Target, an MPN domain-containing protein from Gammaproteobacteria: MAKERCAIPRHLVNQILHSAQASPGLEVCGLIGADGGGRMRCYPVPNVADRPECRFLLDPKGQIEAMRTMRERGEELFAIFHSHPTAPAVPSSVDLEFAAYPEALHLIVSLNTKGVLELRGFRIGPASALSEVELLLAPE

Starting design, a 64-residue minibinder: MINVAQDEEGNILEFEAFHRGDRFILVIIYITSRGEERHEIEVRDPEDARRRVLEIARRVFGWR

Folding the sequences together gives this model.
């Protein structure tokens, strides 16, 4: 069977990378909403984890507000993203254990690539079943 | 996977890697003030693609 593929708008990639680079020693995180026309929007959410340099926890208030705004705009949750300042762009064991969005694409950006930023996408299913999604750049 | 690098002059390298049939392809997009160049190469697998990305970025931008 062919691998799942997802085209990501260039502007969204740039927004995710910018968020990560603005706080390069800490994990940043947020949500991505998508509408029926294929437009995608980035919703950064404060990371309120106890150890934000190596873990993330979406601020519950920020998460609720982002989801409300998505509903008001006719968007559905498309992806959850977070950054790894020093780890590879793969889910950690903690990421897999606490995944809360089984239908969402999980986007991880790594800054640990010697000046080259890397973005990868995953589905995290029941029992932490992990599969990678091939990410492609789309115009816009 | 998608990879991005930028030098101090604002030149950008964008990479995407994916399967095309039974082949694995790395696309390289180099963006400068003069325009954009697109290149494709065949690589063995995702780890080879990541290695090539680093090699190309270092060569093009003169990094160590």
């Amino acid at each position: 069977m062919a691998k799942e593929r997802c085209a990501i708008p260039r502007h969204l990639v740039n927004q995710i990378l910018h968020s990560a680079q603005a706080s390069p020693g800490l994990e940043v995180c947020g949500l991505i909403g998508a509408d029926g026309g294929g437009r995608m929007r980035c919703y950064p959410v404060p990371n309120v984890a106890d150890r934000p340099e190596c873990r993330f926890l979406l601020d519950p208030k920020g998460q609720i507000e982002a989801m409300r705004t998505m509903r008001e705009r006719g968007e559905e949750l498309f992806a959850i993203f977070h950054s790894h300042p020093t780890a590879p762009a793969v889910p950690s064991s903690v990421d897999l254990e606490f995944a809360a969005y089984p239908e969402a694409l999980h986007l991880i950006v790594s800054l640990n690539t010697k000046g080259v930023l890397e973005l990868r996408g995953f589905r995290i299913g029941p029992a932490s079943a992990l599969s990678e999604v091939e990410l492609l750049l789309a115009p816009e | 996977m998608i990879n991005v690098a930028q030098d101090e002059e604002g030149n950008i390298l964008e990479f995407e890697a994916f399967h095309r049939g039974d082949r694995f392809i790395l696309v390289i997009i180099y963006i400068t003030s003069r325009g954009e160049e697109r290149h494709e190469i065949e690589v063995r697998d995702p780890e080879d693609a990541r290695r090539r990305v680093l090699e190309i970025a270092r060569r093009v931008f003169g990094w160590r």

The binder's first strand paired with the target backbone at Leu117 and Leu119, setting side chains against target Val13, Leu17 and Val116. Its second strand followed target Glu134 through Leu137, and its helix lay over target Val116 and Glu118. All structures and binding effects here came from computation rather than measurement.

## Round 1: A5M/R50I

Binder Ala5 rested on target Val116, while binder Arg50, in the helix, formed a salt bridge with target Glu118. Once A5M/R50I was introduced, the binder was predicted to bind far more loosely. No reliable complex emerged. Crowding by methionine or loss of the salt bridge could have been responsible.

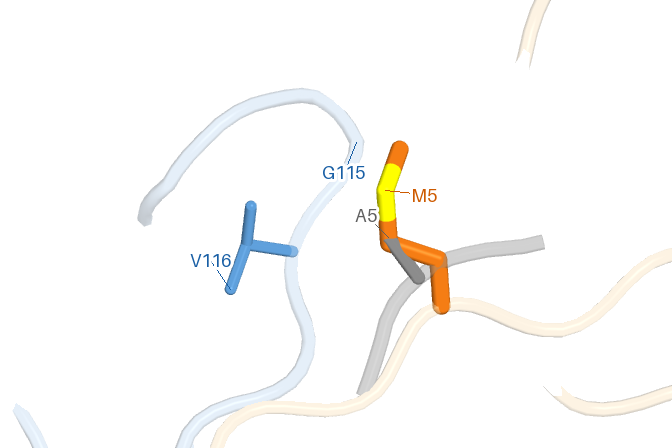
A5M beside target Gly115 and Val116, with the old side chain gray, the new one orange and target residues blue. The close-ups each come from a single predicted structure, whose polar contacts are dashed; the discussion ignores those that don't recur across predictions.

## Round 2: M1I/R58I

Binder Met1 grazed target Glu118, Leu119, Arg120 and Leu135, and binder Arg58 sat near the similarly charged target Lys114. Following M1I/R58I, predicted binding was weaker. Ile1 leaned on target Glu118 and Arg120, Ile58 made no lasting contact, and binder Asn3 gained hydrogen bonds. Binder Leu54 lost touch with target Val116, which may have outweighed the gains.

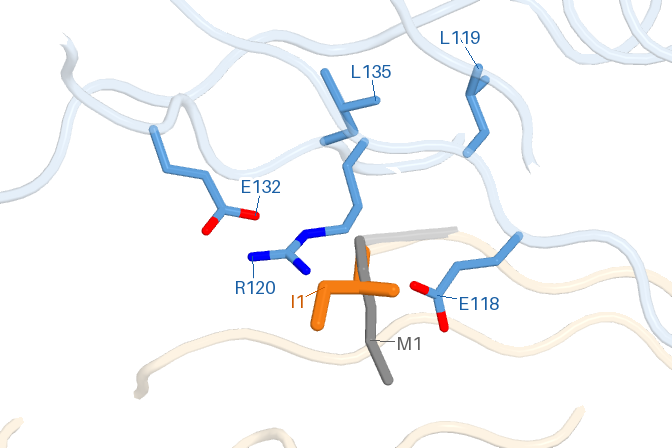
M1I with target Glu118, Leu119, Arg120, Glu132 and Leu135.

## Round 3: Q6R

Gln6, on the binder's first strand, had no consistent target partner. In the Q6R variant, the modelled hold on the target was essentially unchanged. Arginine found no partner either, which probably explained the indifference.

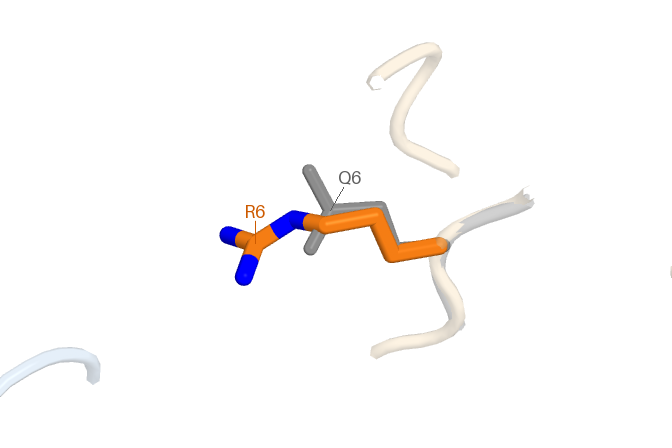
Q6R, with no target residue near enough to draw.

## Round 4: F24Y

Phe24, on the binder's third strand, only brushed target Glu134. Against the best design so far, still the starting one, F24Y kept predicted affinity near baseline. Tyrosine made the same glancing contact, so its hydroxyl apparently added little.

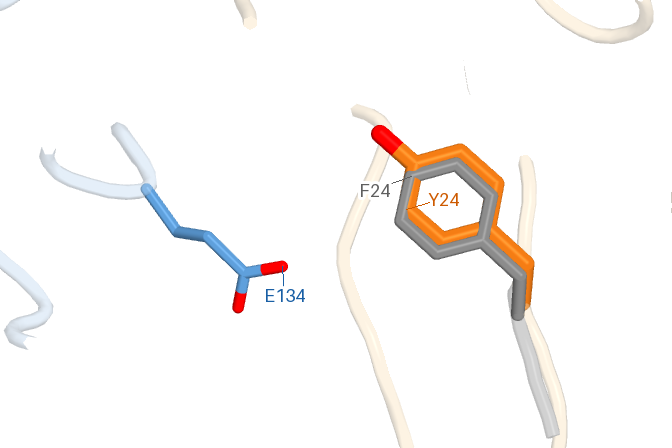
F24Y near target Glu134.

## Round 5: V4T

Binder Val4 nestled against target Leu17 and shared a backbone hydrogen bond with target Leu117. With V4T in place, the binder was expected to bind more loosely. Threonine kept both interactions and also pressed against Leu117. Since it resembles valine in shape, the likely cost was placing a hydroxyl among nonpolar leucines.

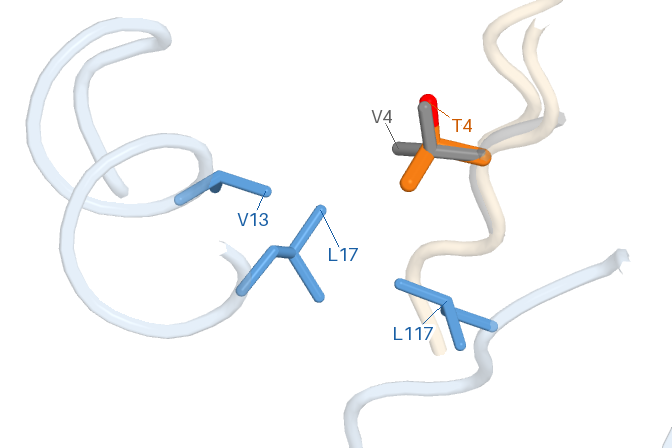
V4T among target Val13, Leu17 and Leu117.

## Round 6: E14D/R50S

Glu14, on the binder's second strand, touched target Leu137 and formed a salt bridge with target Arg10, as binder Arg50 did with target Glu118. Following E14D/R50S, computed binding was about as strong as before. Asp14 kept the bridge to Arg10, while Ser50 and binder Asn3 hydrogen-bonded to Glu118. These bonds, and new backbone pairing between binder Met1 and target Leu135, may have offset the missing arginine.

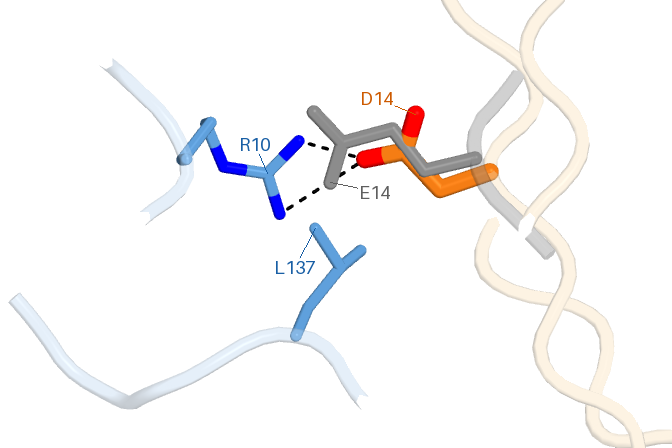
E14D beside target Arg10 and Leu137.

## Round 7: V4A/F24G

This round trimmed binder Val4, which met target Leu17, and binder Phe24, which skimmed target Glu134. In the V4A/F24G variant, the predicted hold was far weaker. Ala4 kept its backbone bond but no longer reached Leu17, and Gly24 had no stable target contact. Lost hydrophobic packing was one plausible cause, and a strand destabilized by glycine was another.

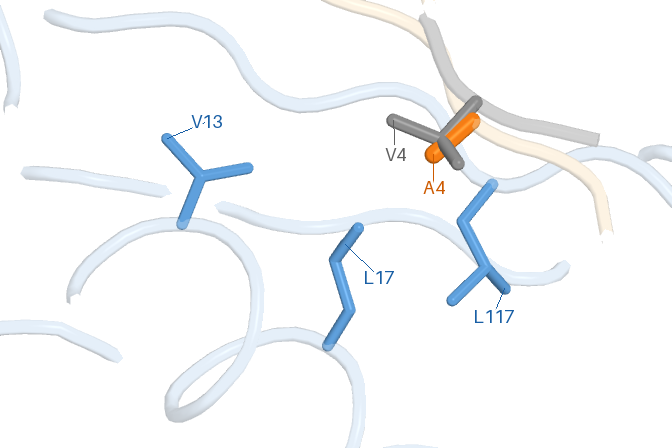
V4A with target Val13, Leu17 and Leu117.

## Round 8: E16M

Glu16, on the binder's second strand, hydrogen-bonded to the backbone of target Leu137. Relative to the best design so far, E16M raised predicted affinity. Methionine gave up that bond and lay against target Leu136 and Leu137, suggesting that covering these leucines was worth more than holding a charged group beside them. E16M was carried forward.

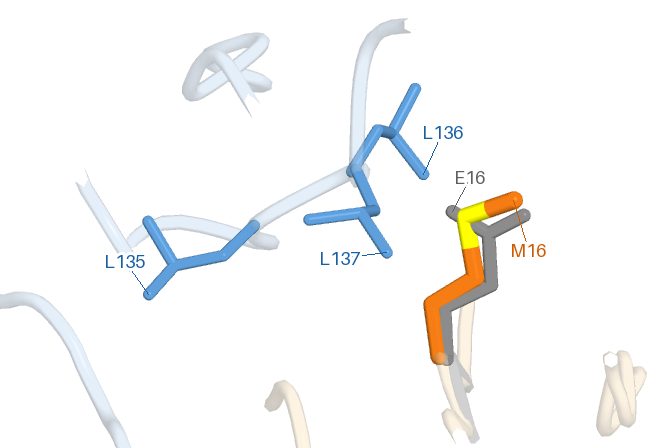
E16M alongside target Leu135, Leu136 and Leu137.

## Round 9: I2L/A5S

Binder Ile2 sat among target Val13, Leu135 and Leu137, its backbone paired with target Leu119, while binder Ala5 touched target Val116. Once I2L/A5S was added, modelled binding was far looser. The binder could not be placed with confidence. Leucine's different branching may have fitted poorly, or serine may have been too polar for Val116.

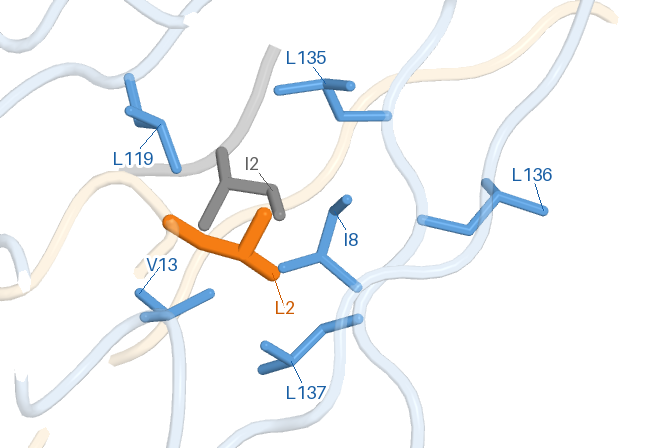
I2L overlaid on the earlier design's pose, with target residues including Val13, Leu119, Leu135 and Leu137.

## Round 10: H19D

Binder His19 made backbone hydrogen bonds with target Arg5 and Glu134, and its side chain both touched and hydrogen-bonded to Glu134. Following H19D, the binder was predicted to bind more weakly. Only the backbone bonds survived at this position, probably because aspartate lacks histidine's ring and its ability to donate a hydrogen bond to glutamate.

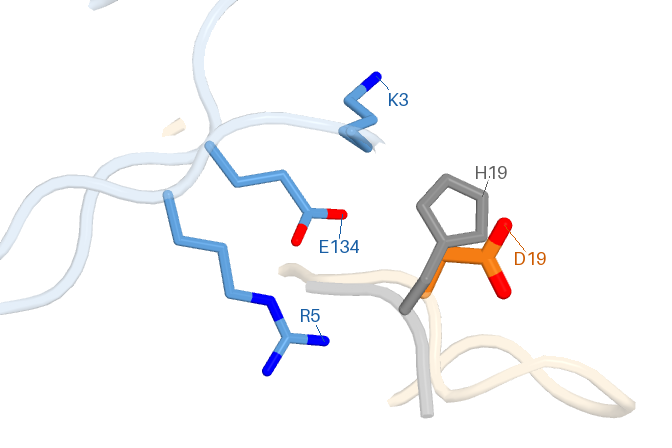
H19D near target Lys3, Arg5 and Glu134.

## Round 11: Q6R

In the design carrying E16M, binder Gln6 still lacked a regular target contact. In the Q6R variant, the computed hold was about the same. This time arginine hydrogen-bonded to target Asn14, but the bond may have merely replaced interactions with water.

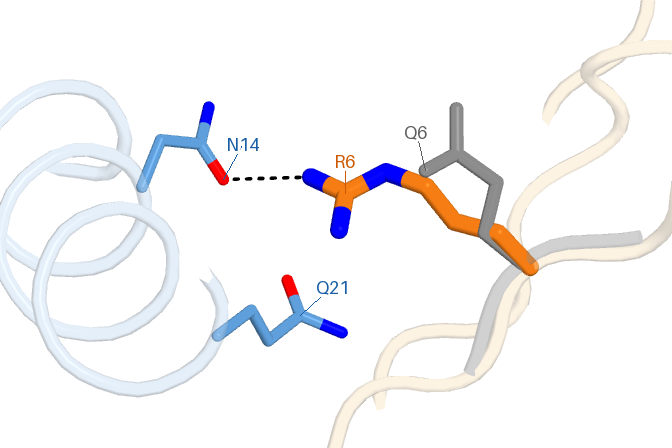
Q6R with target Asn14 and Gln21.

## Round 12: R50P

Binder Arg50 lay against target Glu118, pairing with its charge. Compared with the best design so far, R50P sharply lowered predicted affinity. No dependable binding arrangement was found. Proline could not make the salt bridge and, having no backbone amide hydrogen, probably disrupted the helix too.

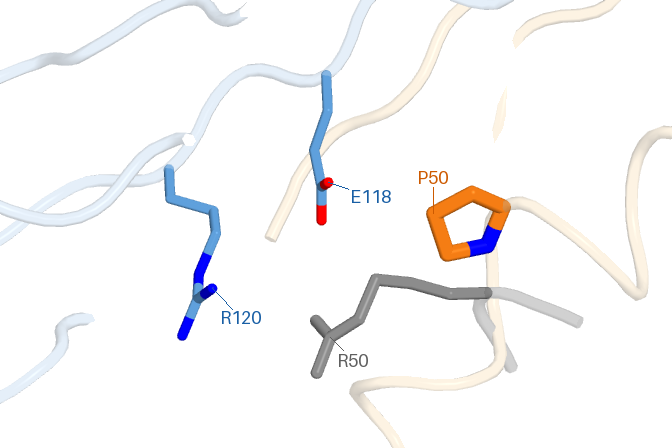
R50P overlaid on the earlier design's pose, near target Glu118 and Arg120.

## Round 13: N3F/A17E

Binder Asn3 contacted target Val116 and Glu118, while binder Ala17 scarcely reached target Leu135. With N3F/A17E in place, the binder was expected to bind much as before. Both new residues kept the old partners, suggesting some tolerance at these positions. Elsewhere, binder Met1 and Leu54 gained packing while binder Arg50 lost some.

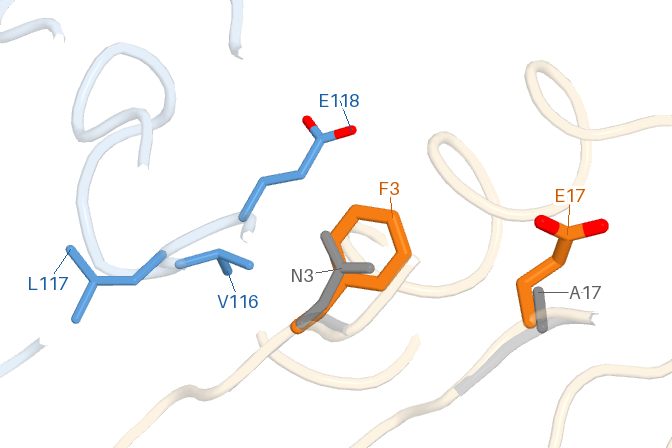
N3F/A17E with target Val116, Leu117 and Glu118.

## Round 14: A5N/R58Q

Binder Ala5 abutted target Val116, and binder Arg58 lay near target Lys114. Following A5N/R58Q, predicted binding was far weaker. The complex was too uncertain for contacts to be assigned. Every variant replacing Ala5 had fared this way, hinting at a need for a small nonpolar residue, although each also carried another substitution.

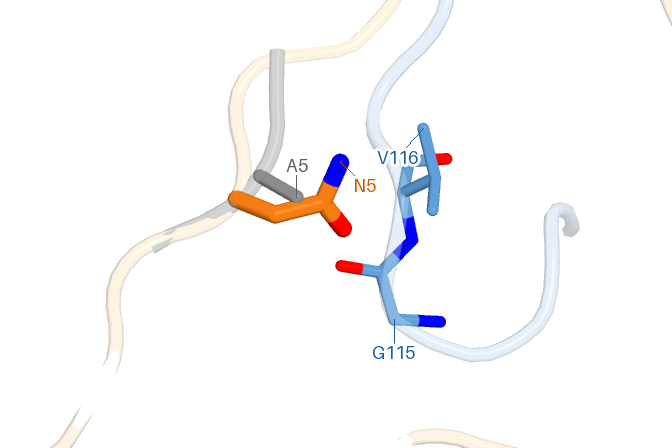
A5N overlaid on the earlier design's pose, beside target Gly115 and Val116.

## Round 15: R50E

This substitution reversed the charge of binder Arg50, the salt-bridge partner of target Glu118. In the R50E variant, the modelled hold was much weaker. The binder shifted, Glu50 met target Lys114, and binder Ile2 lost contact with target Val13. Repulsion from Glu118 likely drove the move, which would fit the earlier tolerance of neutral serine.

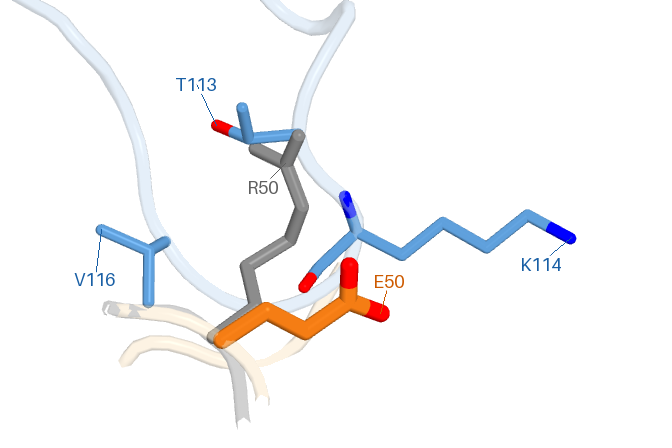
R50E with the old binder overlaid on the new pose, near target Thr113, Lys114 and Val116.

## Round 16: P46I/A57V

In the binder's helix, Pro46 had no persistent target contact and Ala57 just grazed target Val116. Against the best design so far, P46I/A57V raised predicted affinity. Val57 settled onto Val116, Ile46 brushed target Arg120 and Glu132, and binder Met1 and Asn3 gained interactions with target Glu118. Fuller cover of Val116 may have helped, as may removing a helical proline, but neither was tested alone. Both substitutions were carried forward.

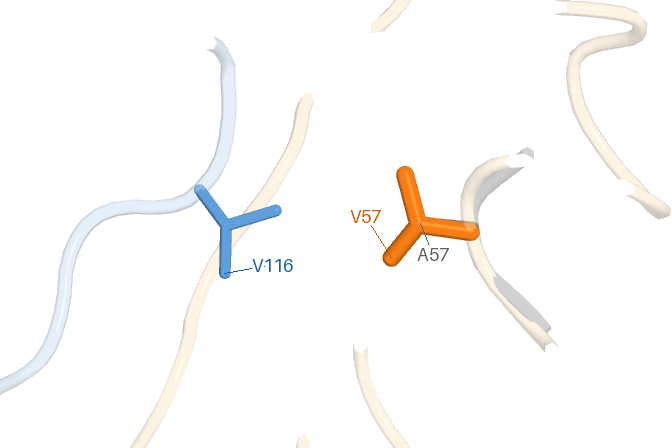
A57V beside target Val116.

## Round 17: A17V/H19F

Binder Ala17 lightly touched target Leu135, while binder His19 lay against target Lys3 and Glu134, hydrogen-bonding to the latter. Once A17V/H19F was introduced, computed binding was looser. Val17 remained peripheral, Phe19 kept only the backbone bonds, and binder Phe18 lost contact with Glu134. Together with H19D, this suggested that histidine's polar ring mattered.

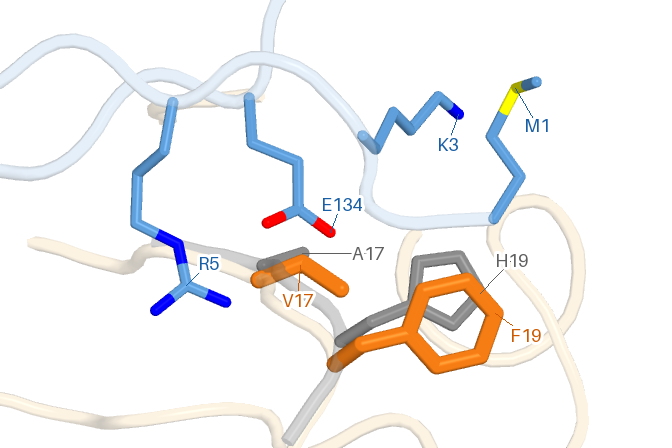
A17V/H19F with target Met1, Lys3, Arg5 and Glu134.

## Round 18: N3Q/F18D

Binder Asn3 hydrogen-bonded to target Glu118, and binder Phe18 covered target Glu134 and Leu136. Following N3Q/F18D, the binder was predicted to bind far more weakly. Gln3 touched target Val116 and Glu118 without that bond. Asp18 still met Leu136 and gained a salt bridge to target Arg5, but brought negative charge close to Glu134. Repulsion and the missing ring were plausible causes, though N3Q may have contributed.

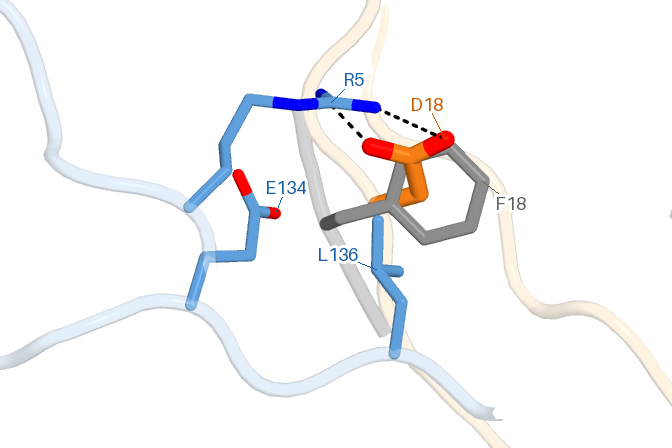
F18D among target Arg5, Glu134 and Leu136.

## Round 19: E14Y

Binder Glu14 rested against target Arg10 and Leu137, forming a salt bridge with the arginine. Relative to the best design so far, E14Y left predicted affinity near baseline. Tyrosine touched both residues and hydrogen-bonded to target Asn14, while binder Glu36 took over the bridge, apparently an even trade. E14Y was not kept.

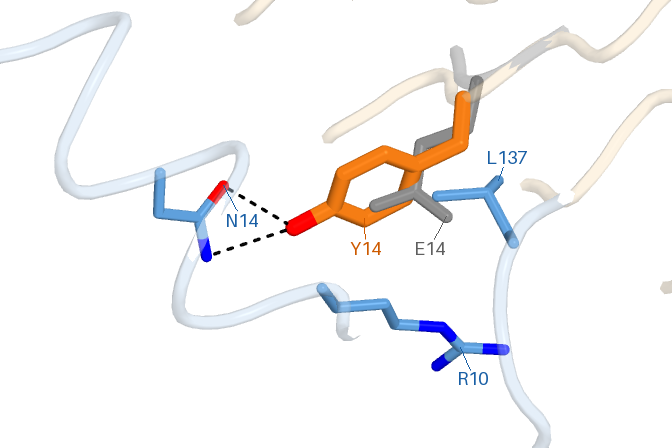
E14Y with target Arg10, Asn14 and Leu137.

## What the predictions favored

The best design overall carried E16M/P46I/A57V and was predicted to bind far better than the start, with a confidently modelled interface.

Final design: MINVAQDEEGNILEFMAFHRGDRFILVIIYITSRGEERHEIEVRDIEDARRRVLEIVRRVFGWR

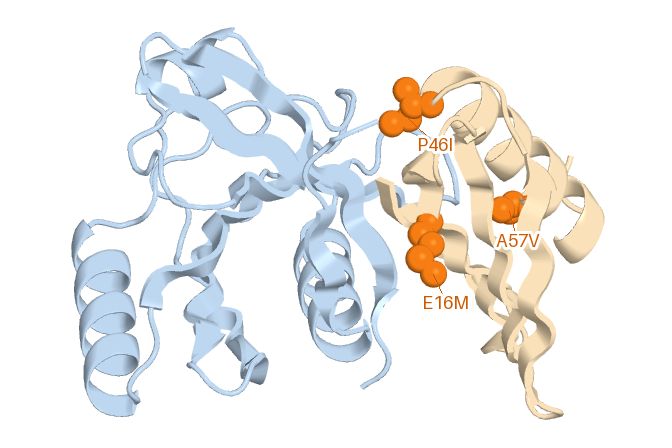
The final complex, with the target pale blue, the binder pale orange and side chains that differ from the start as orange spheres.

The predictions favored backbone pairing supported by close nonpolar packing. On the binder's first strand, that meant Ile2 against target Val13, Leu119, Leu135 and Leu137, Val4 against target Leu17, and probably a small Ala5 against target Val116. On the second, it meant hydrophobic Met16 over target Leu136 and Leu137, aromatic Phe18 over Leu136, and His19 hydrogen-bonding to target Glu134. The helix did best with Ile46 and Val57 together, the latter joining binder Leu54 on target Val116.

Salt bridges seemed more negotiable. Binder position 14, facing target Arg10, accepted glutamate, tyrosine or, in a paired substitution, aspartate. Binder position 50, facing target Glu118, suited a hydrogen-bond donor, either arginine or, in that same pair, serine. The predictions argued against a polar residue at binder position 4, acids facing target Glu118 or Glu134, and proline at binder position 50. Less certainly, they also discouraged shrinking the binder's Val4 or replacing its Ile2 or Ala5.